# Shaping a nanobody against ribonuclease VapC

A tryptophan, flanked by arginines along a helix, marks the site examined here on ribonuclease VapC from Verrucomicrobiota. The binder was a 120-residue nanobody, numbered sequentially along its chain rather than by an antibody scheme. All structures and outcomes below were computed, and none was measured.

Target sequence: MILDTCALLWLPSGDPRLTPQARERLAAERTVSFCAISAFEIALKVRDRKLELPLPPARWVRAMVDHYGLTEIPLDAELCAAAAALPPYHRDPADRFIIAAAQRLRLPVVTVDQRFAAYGVELVH

Starting nanobody: EVQLVESGGGLVQPGGSLRLSCAASGFTSRINSMAWFRQAPGKEREFVAESYRRGYIEYGASVVGRFTMSRDDSKNTVYLQMNSLRAEDTAVYYCAAVVFTRSGPIEEYWGQGTLVTVSS

Here is the predicted structure of the unmutated complex.
């Protein structure tokens, strides 16, 4: 199961946009992952003052990985090329990396963005 | 009341060693990580080391190989063994703790600091 960037942000805060059903499913999973592009997106939003975090972005991500036992999906050349090659149903570069990772690993994505379904990705919400 | 209490600071000669302690008390949530930072006069606060619950330890580049962080979970205490001390290690050393609350944001707590002076 892969968290999108928003789900990653909502996980520690108790935000109700990550529903009780999604939280229960996450707690039952043996492996919960996030794409490395989410760390980049978070750092940009903090830099641009569009997001406030209680720790600097790099420390925040590491604390999340340690606390929840998350698996980071790295960006490699193959994933980057796959994300670029996706049909143009969704243009956000960060989300395209997450979609490509979900397709390669055949994993569902925890997201509220229904546009991910256009790529044949199972959504958890 | 939440407290982080540093101890073990003092005056030491170059090439010497010193061991700092930070004891945590009053936390109602489990501490995710404890860290050491330092601040020399006129400089920005610098990362020294951080120990996470799952056993990962990270060191700042300026201290790797010379400083060793350890923890005693039964006492909620972390230690910083500082070897091969140099004049540039002179600073106030601060302990910090990162806590994941059940329904609130991640919180960071800081101690008062302990002074380390490396001088002949």
């Amino acid at each position: 199961m892969i968290l999108d960037t928003c789900a990653l942000l909502w996980l520690p805060s108790g935000d109700p946009r990550l529903t009780p059903q999604a939280r229960e499913r996450l707690a039952a999973e043996r492996t919960v992952s996030f794409c490395a592009i989410s760390a980049f997106e978070i750092a940009l939003k903090v830099r641009d003052r569009k997001l406030e975090l209680p720790l600097p972005p790099a420390r925040w991500v590491r604390a999340m990985v340690d606390h929840y036992g998350l698996t980071e999906i790295p960006l490699d050349a193959e994933l980057c090329a796959a994300a670029a090659a996706l049909p143009p149903y969704h243009r956000d570069p960060a989300d395209r990396f997450i979609i490509a990772a979900a397709q390669r690993l055949r994993l569902p994505v925890v997201t509220v963005d229904q546009r991910f379904a256009a790529y044949g990705v199972e959504l958890v919400h | 009341e939440v407290q982080l209490v540093e101890s073990g600071g003092g005056l030491v000669q170059p090439g010497g060693s010193l061991r700092l302690s930070c004891a945590a008390s009053g936390f109602t949530s489990r501490i995710n990580s404890m860290a050491w930072f330092r601040q020399a006069p006129g400089k920005e606060r610098e990362f020294v080391a951080e120990s996470y619950r799952r056993g990962y330890i990270e060191y700042g580049a300026s201290v790797v190989g010379r400083f060793t962080m350890s923890r005693d979970d039964s006492k909620n205490t972390v230690y910083l063994q500082m070897n091969s001390l140099r004049a540039e290690d002179t600073a106030v050393y601060y302990c910090a703790a990162v806590v994941f609350t059940r329904s609130g944001p991640i919180e960071e707590y800081w101690g008062q600091g302990t002074l380390v002076t490396v001088s002949s």

Each design was made from the best design so far and compared with it.

## CDR2 and CDR3 on the starting surface

The first design combined Y52->F and V98->T and was predicted to be a far worse binder. Nanobody Y52 had rested on target R62, A63 and D66, and V98 on target L55. No reliable pose emerged, so the loss of a hydroxyl at 52 could not be separated from the addition of one beside the leucine.

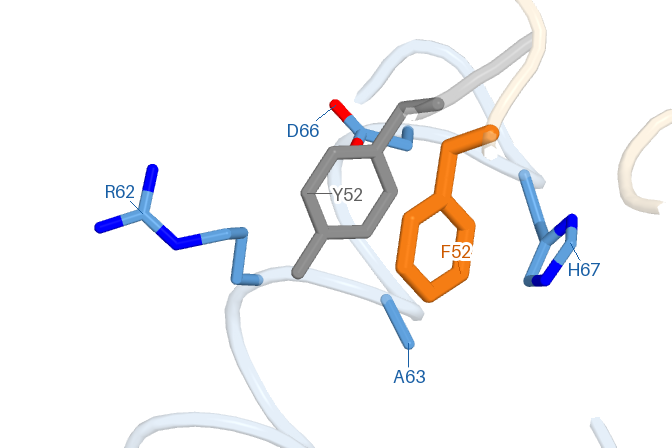
Y52->F near target R62, A63, D66 and H67, with the old side chain gray, the new one orange and target residues blue. Throughout, dashed lines are the polar contacts of just the one model drawn; the text goes by what most predictions agree on, which may be fewer bonds.

Together, N32->K, Y52->R and I106->S were computed to be strongly destabilizing for binding. In CDR1, N32 had hydrogen-bonded to target D66, while I106 in CDR3 had lain against target P12, P54 and W60. The variant could not be placed with confidence. Serine probably covered that nonpolar patch poorly, and arginine may have been repelled by target R62.

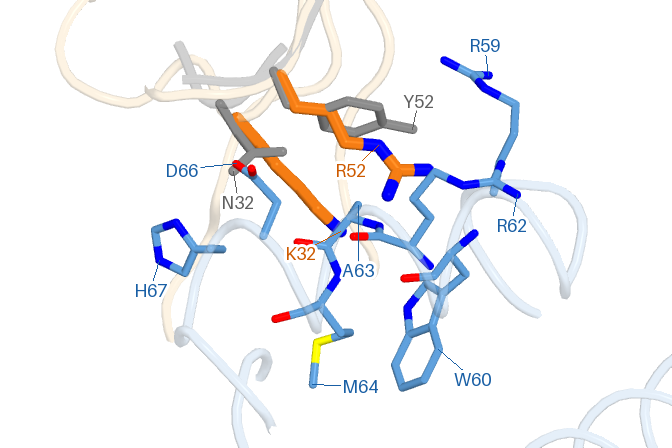
Y52->R and N32->K laid onto the earlier pose, near target R59, R62, D66 and H67.

Swapping in I106->V alone gave a weaker predicted binder. Valine, one carbon shorter, kept target P54 but lost P12 and W60, suggesting that reach mattered here.

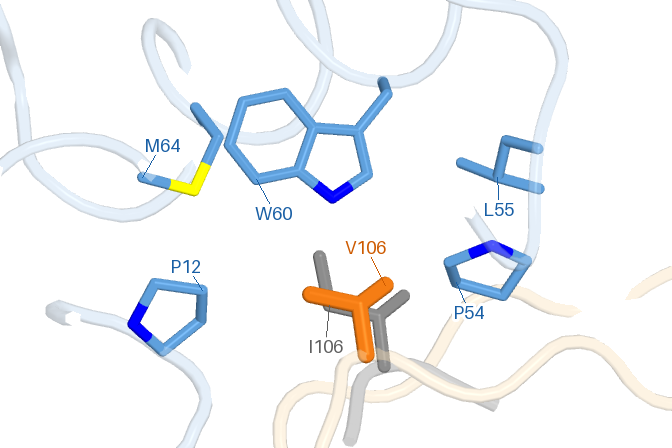
I106->V near target P12, P54 and W60.

The set Y52->F, I106->V and E108->V gave a better predicted binder and was carried forward. Nanobody E108 had touched target L55 and formed a salt bridge with R59; valine gave up that bridge and lay against P54 and L55. F52 kept target R62 and D66, and V106 touched P12. Framework F37 gained target L55 and P56, and F47 gained R59, while nanobody R54 lost part of its hold on D66 and H67. Closer nonpolar packing may have repaid the lost polar bonds, but no single replacement could be credited.

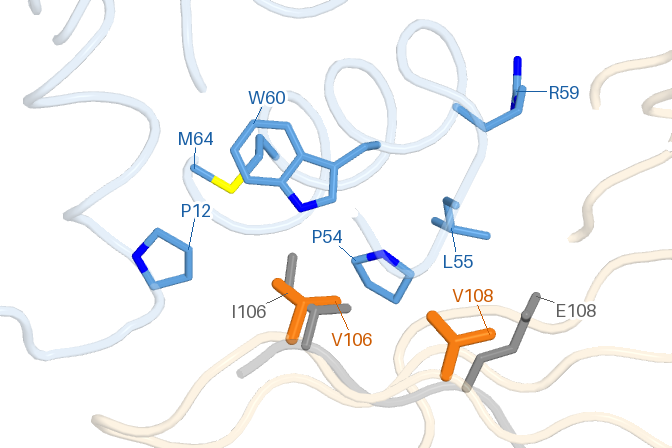
I106->V and E108->V near target P12, P54, L55 and R59.

## Residues facing the target helix and nearby loop

The combination of N32->K, R54->Y and S103->N was modelled as strongly destabilizing for binding. Nanobody N32 and R54 had both hydrogen-bonded to target D66, and S103 had only grazed P12, S13 and G14. Lysine might seem a natural partner for aspartate, but no dependable pose was found and the cause remained open.

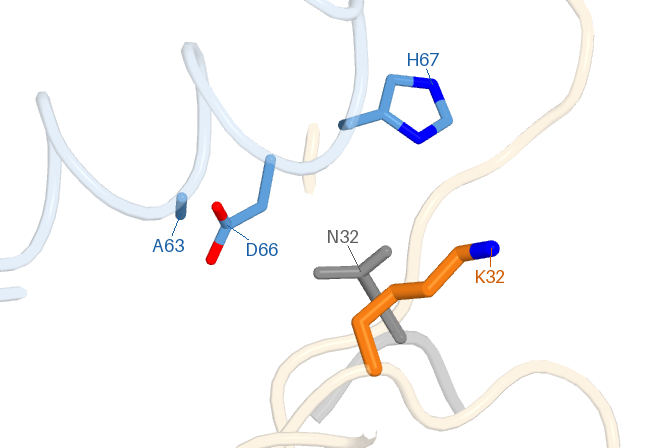
N32->K near target A63, D66 and H67.

Introducing F52->Y and F100->T left a far weaker predicted binder. Nanobody F100 had packed against target A63, M64, H67 and Y68, and F52 against R62 and D66. Threonine could hardly reproduce the ring's coverage, but without a credible pose neither replacement could be singled out.

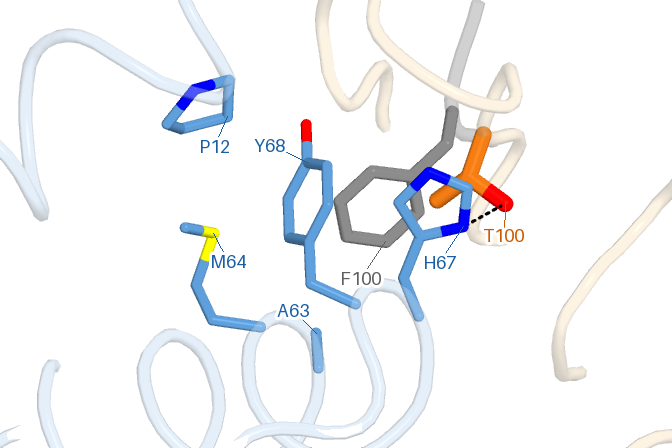
F100->T near target A63, M64, H67 and Y68.

With N32->P and F100->Y, the prediction was a far worse binder. Proline, lacking a side-chain amide, lost the hydrogen bond to target D66. Tyrosine kept target A63 and H67 but lost M64 and Y68, perhaps because its hydroxyl was hard to accommodate.

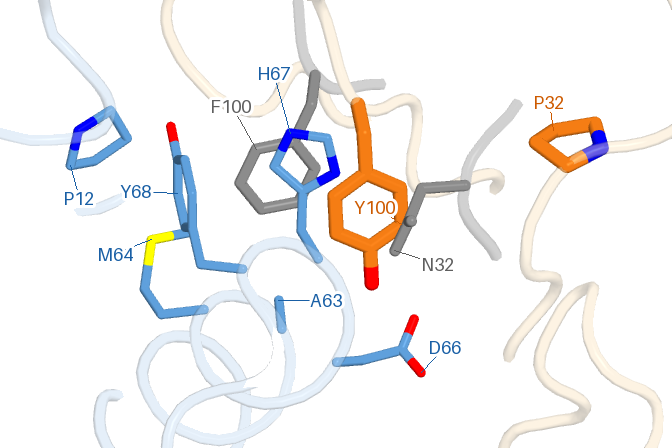
F100->Y and N32->P near target M64, D66, H67 and Y68.

The replacements F52->W, V98->I and P105->R were computed to destabilize binding severely. Tryptophan added target A63, isoleucine stayed on L55, and arginine lost proline's faint touch on P12 and S13. Nanobody R53 and R54 gained backbone hydrogen bonds to target D66, but F37 lost L55 and P56, and F47 lost R59. The larger side chains may have held the framework away.

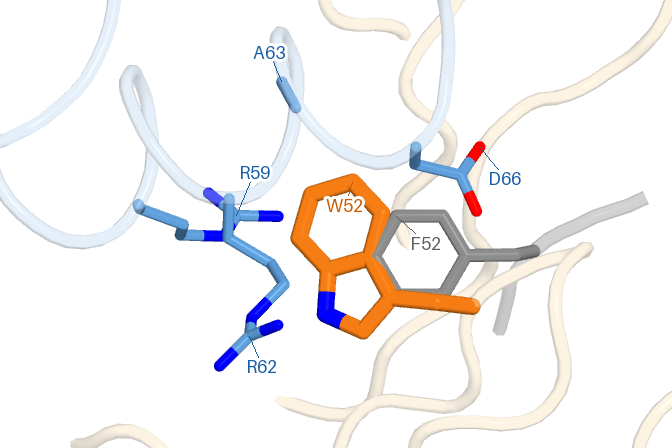
F52->W near target R59, R62, A63 and D66.

Swapping in F52->Y, V98->A and G104->N produced a much weaker predicted binder. Alanine offered less surface than V98 had placed on target L55, and asparagine added bulk where G104 had brushed P12 and S13. Either might have mattered, as might the hydroxyl near target R62, but the model settled on no pose.

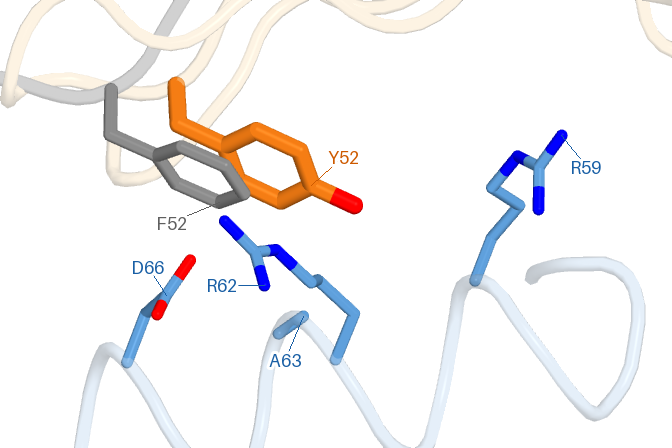
F52->Y near target R59, R62, A63 and D66.

The design with F52->P, G104->R and P105->L was predicted to bind far worse, and its placement was also uncertain. It removed the ring from target R62 and D66 and altered a glycine-proline pair lying lightly against target P12 and S13. Such pairs often set a turn, so CDR3 may have changed shape.

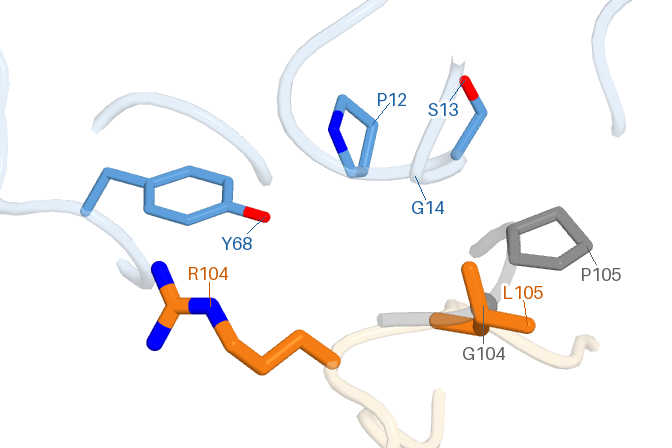
P105->L and G104->R laid onto the earlier pose, near target P12, S13, G14 and Y68.

## CDR3 beside target H67 and Y68

The single replacement F100->G was computed to stabilize binding, and it was kept. Glycine gave up the ring's packing on target A63, M64, H67 and Y68, retaining only a faint contact with H67, and the pose shifted. The backbones of nanobody T101 and G104 now hydrogen-bonded to target H67 and Y68, respectively, and N32 switched from D66 to H67. The ring, despite its contacts, had apparently prevented the loop from settling this way.

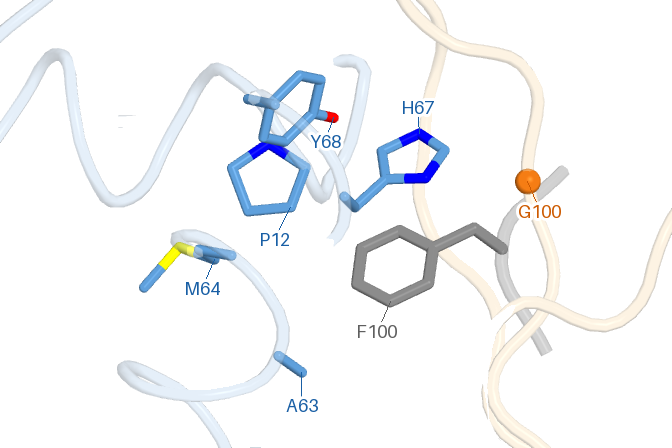
F100->G near target A63, M64, H67 and Y68.

Introducing V106->Y left a far weaker predicted binder. In the shifted pose, valine had packed against target P12, W60, H67 and Y68, with a backbone hydrogen bond to P12. Tyrosine kept most of this and added M64, but exchanged packing on W60 for a hydrogen bond, and nanobody V108 also lost W60. The pocket probably suited a compact aliphatic group better than a long, polar-tipped ring.

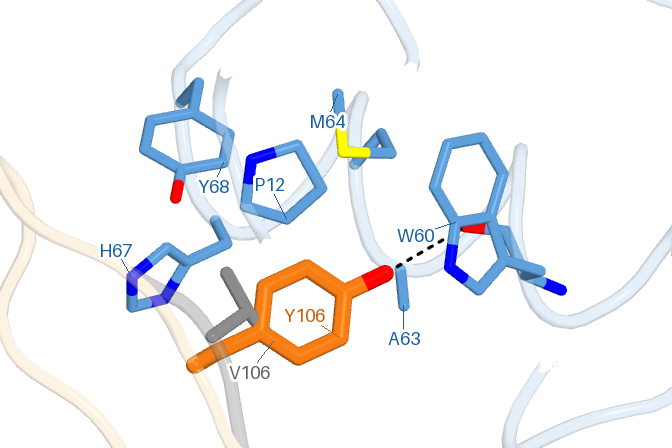
V106->Y near target P12, W60, M64, H67 and Y68.

The pair S103->G and V106->I gave a better predicted binder and became the best design so far. Isoleucine preserved valine's contacts and also reached target M64. Position 103 remained peripheral, skimming target H67 and Y68 instead of A27 and Y68. Fuller packing was a plausible cause, although glycine could also have eased the turn.

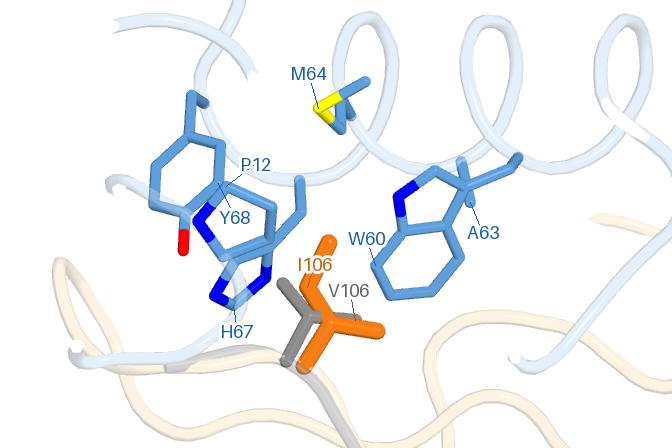
V106->I near target P12, W60, M64, H67 and Y68.

On its own, G104->I was modelled as destabilizing for binding. Glycine's backbone had hydrogen-bonded to target H67 and Y68, which isoleucine only grazed. A branched residue probably could not adopt the same backbone geometry, and a new contact between nanobody P105 and target S13 did not compensate.

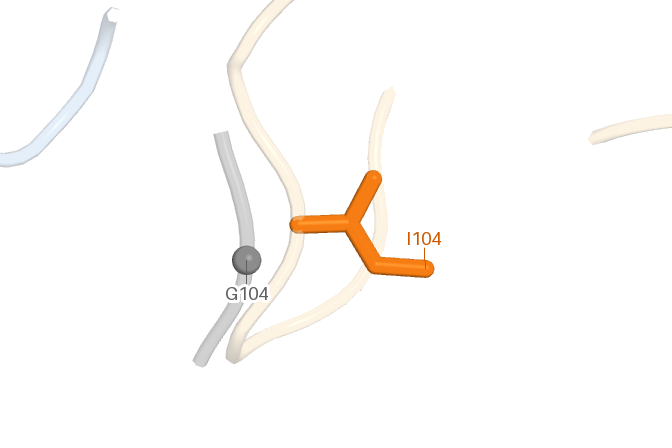
G104->I, with no target residue close enough to be drawn.

## The framework face and the charged residues

Swapping in F52->Y, G100->F and V108->E, all starting residues, gave a far weaker predicted binder. Y52 regained target A63, F100 its broad packing, and E108 its salt bridge with R59. The pose shifted, nanobody N32 returned from target H67 to D66, and F37 lost L55 and P56. The restored contacts seemed to belong to a less favorable arrangement.

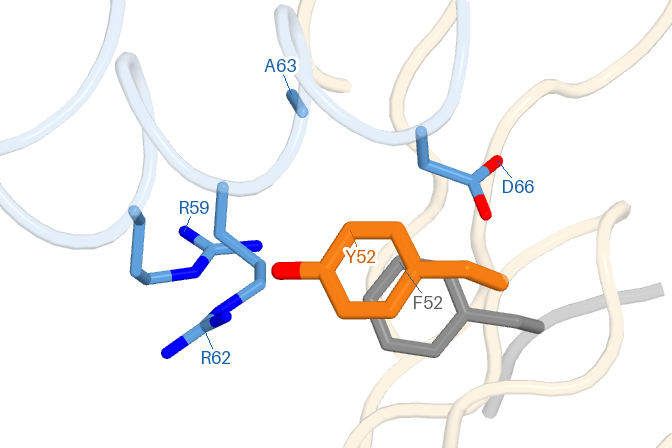
F52->Y near target R59, R62, A63 and D66.

With E58->D in CDR2, predicted binding was about the same, and glutamate was retained. The shorter acid kept the salt bridges to target R59 and R62 and packed on R59 instead of R62, while nanobody W110 lost its hydrogen bond to the backbone of target P54. Charge appeared to matter more than length at 58.

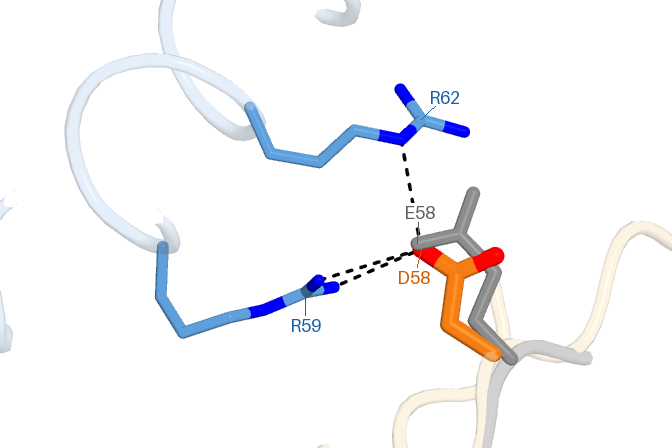
E58->D near target R59 and R62.

Together, N32->V and F52->S were computed to be strongly destabilizing for binding. Valine touched target H67 but could not replace asparagine's hydrogen bond. Serine lost the ring's contacts with target R62 and D66, and nanobody E58 no longer packed on R62. Either loss could have contributed.

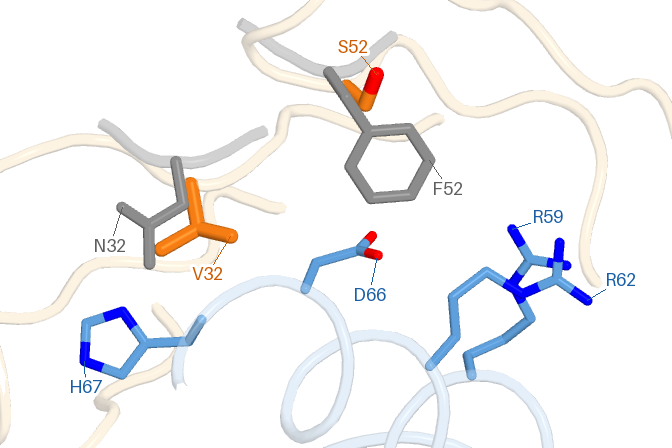
N32->V and F52->S near target R59, R62, D66 and H67.

## What this target wants from a binder

The best design overall was the one completed by S103->G and V106->I. It differed from the start by Y52->F, F100->G, S103->G and E108->V, had a confidently modelled interface, and was predicted to bind far better.

Final nanobody: EVQLVESGGGLVQPGGSLRLSCAASGFTSRINSMAWFRQAPGKEREFVAESFRRGYIEYGASVVGRFTMSRDDSKNTVYLQMNSLRAEDTAVYYCAAVVGTRGGPIEVYWGQGTLVTVSS

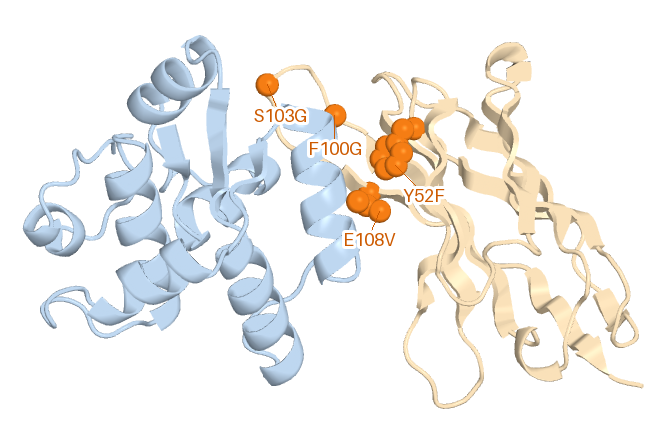
The final complex, with the target pale blue, the nanobody pale orange and the side chains that differ from the start as orange spheres.

The predictions favored isoleucine at nanobody position 106, in the pocket formed by target P12, W60, M64, H67 and Y68. They favored glycine at 100 and 104, apparently letting the CDR3 backbone bond to target H67 and Y68, with nanobody N32 also bonding to H67.

Target P54, L55 and P56 were best met by a largely nonpolar surface made of nanobody V108, F37 and W110. Target R59 and R62 paired with the acids at nanobody 50 and 58, where 58 tolerated either length, and were covered by nanobody F47 and F52, respectively. The case for F52, G103 and V108 rested only on combined replacements.

The predictions argued against a ring at 100, tyrosine at 106 and a branched side chain at 104. They also cautioned against added contacts that came at the expense of the framework's packing on the target.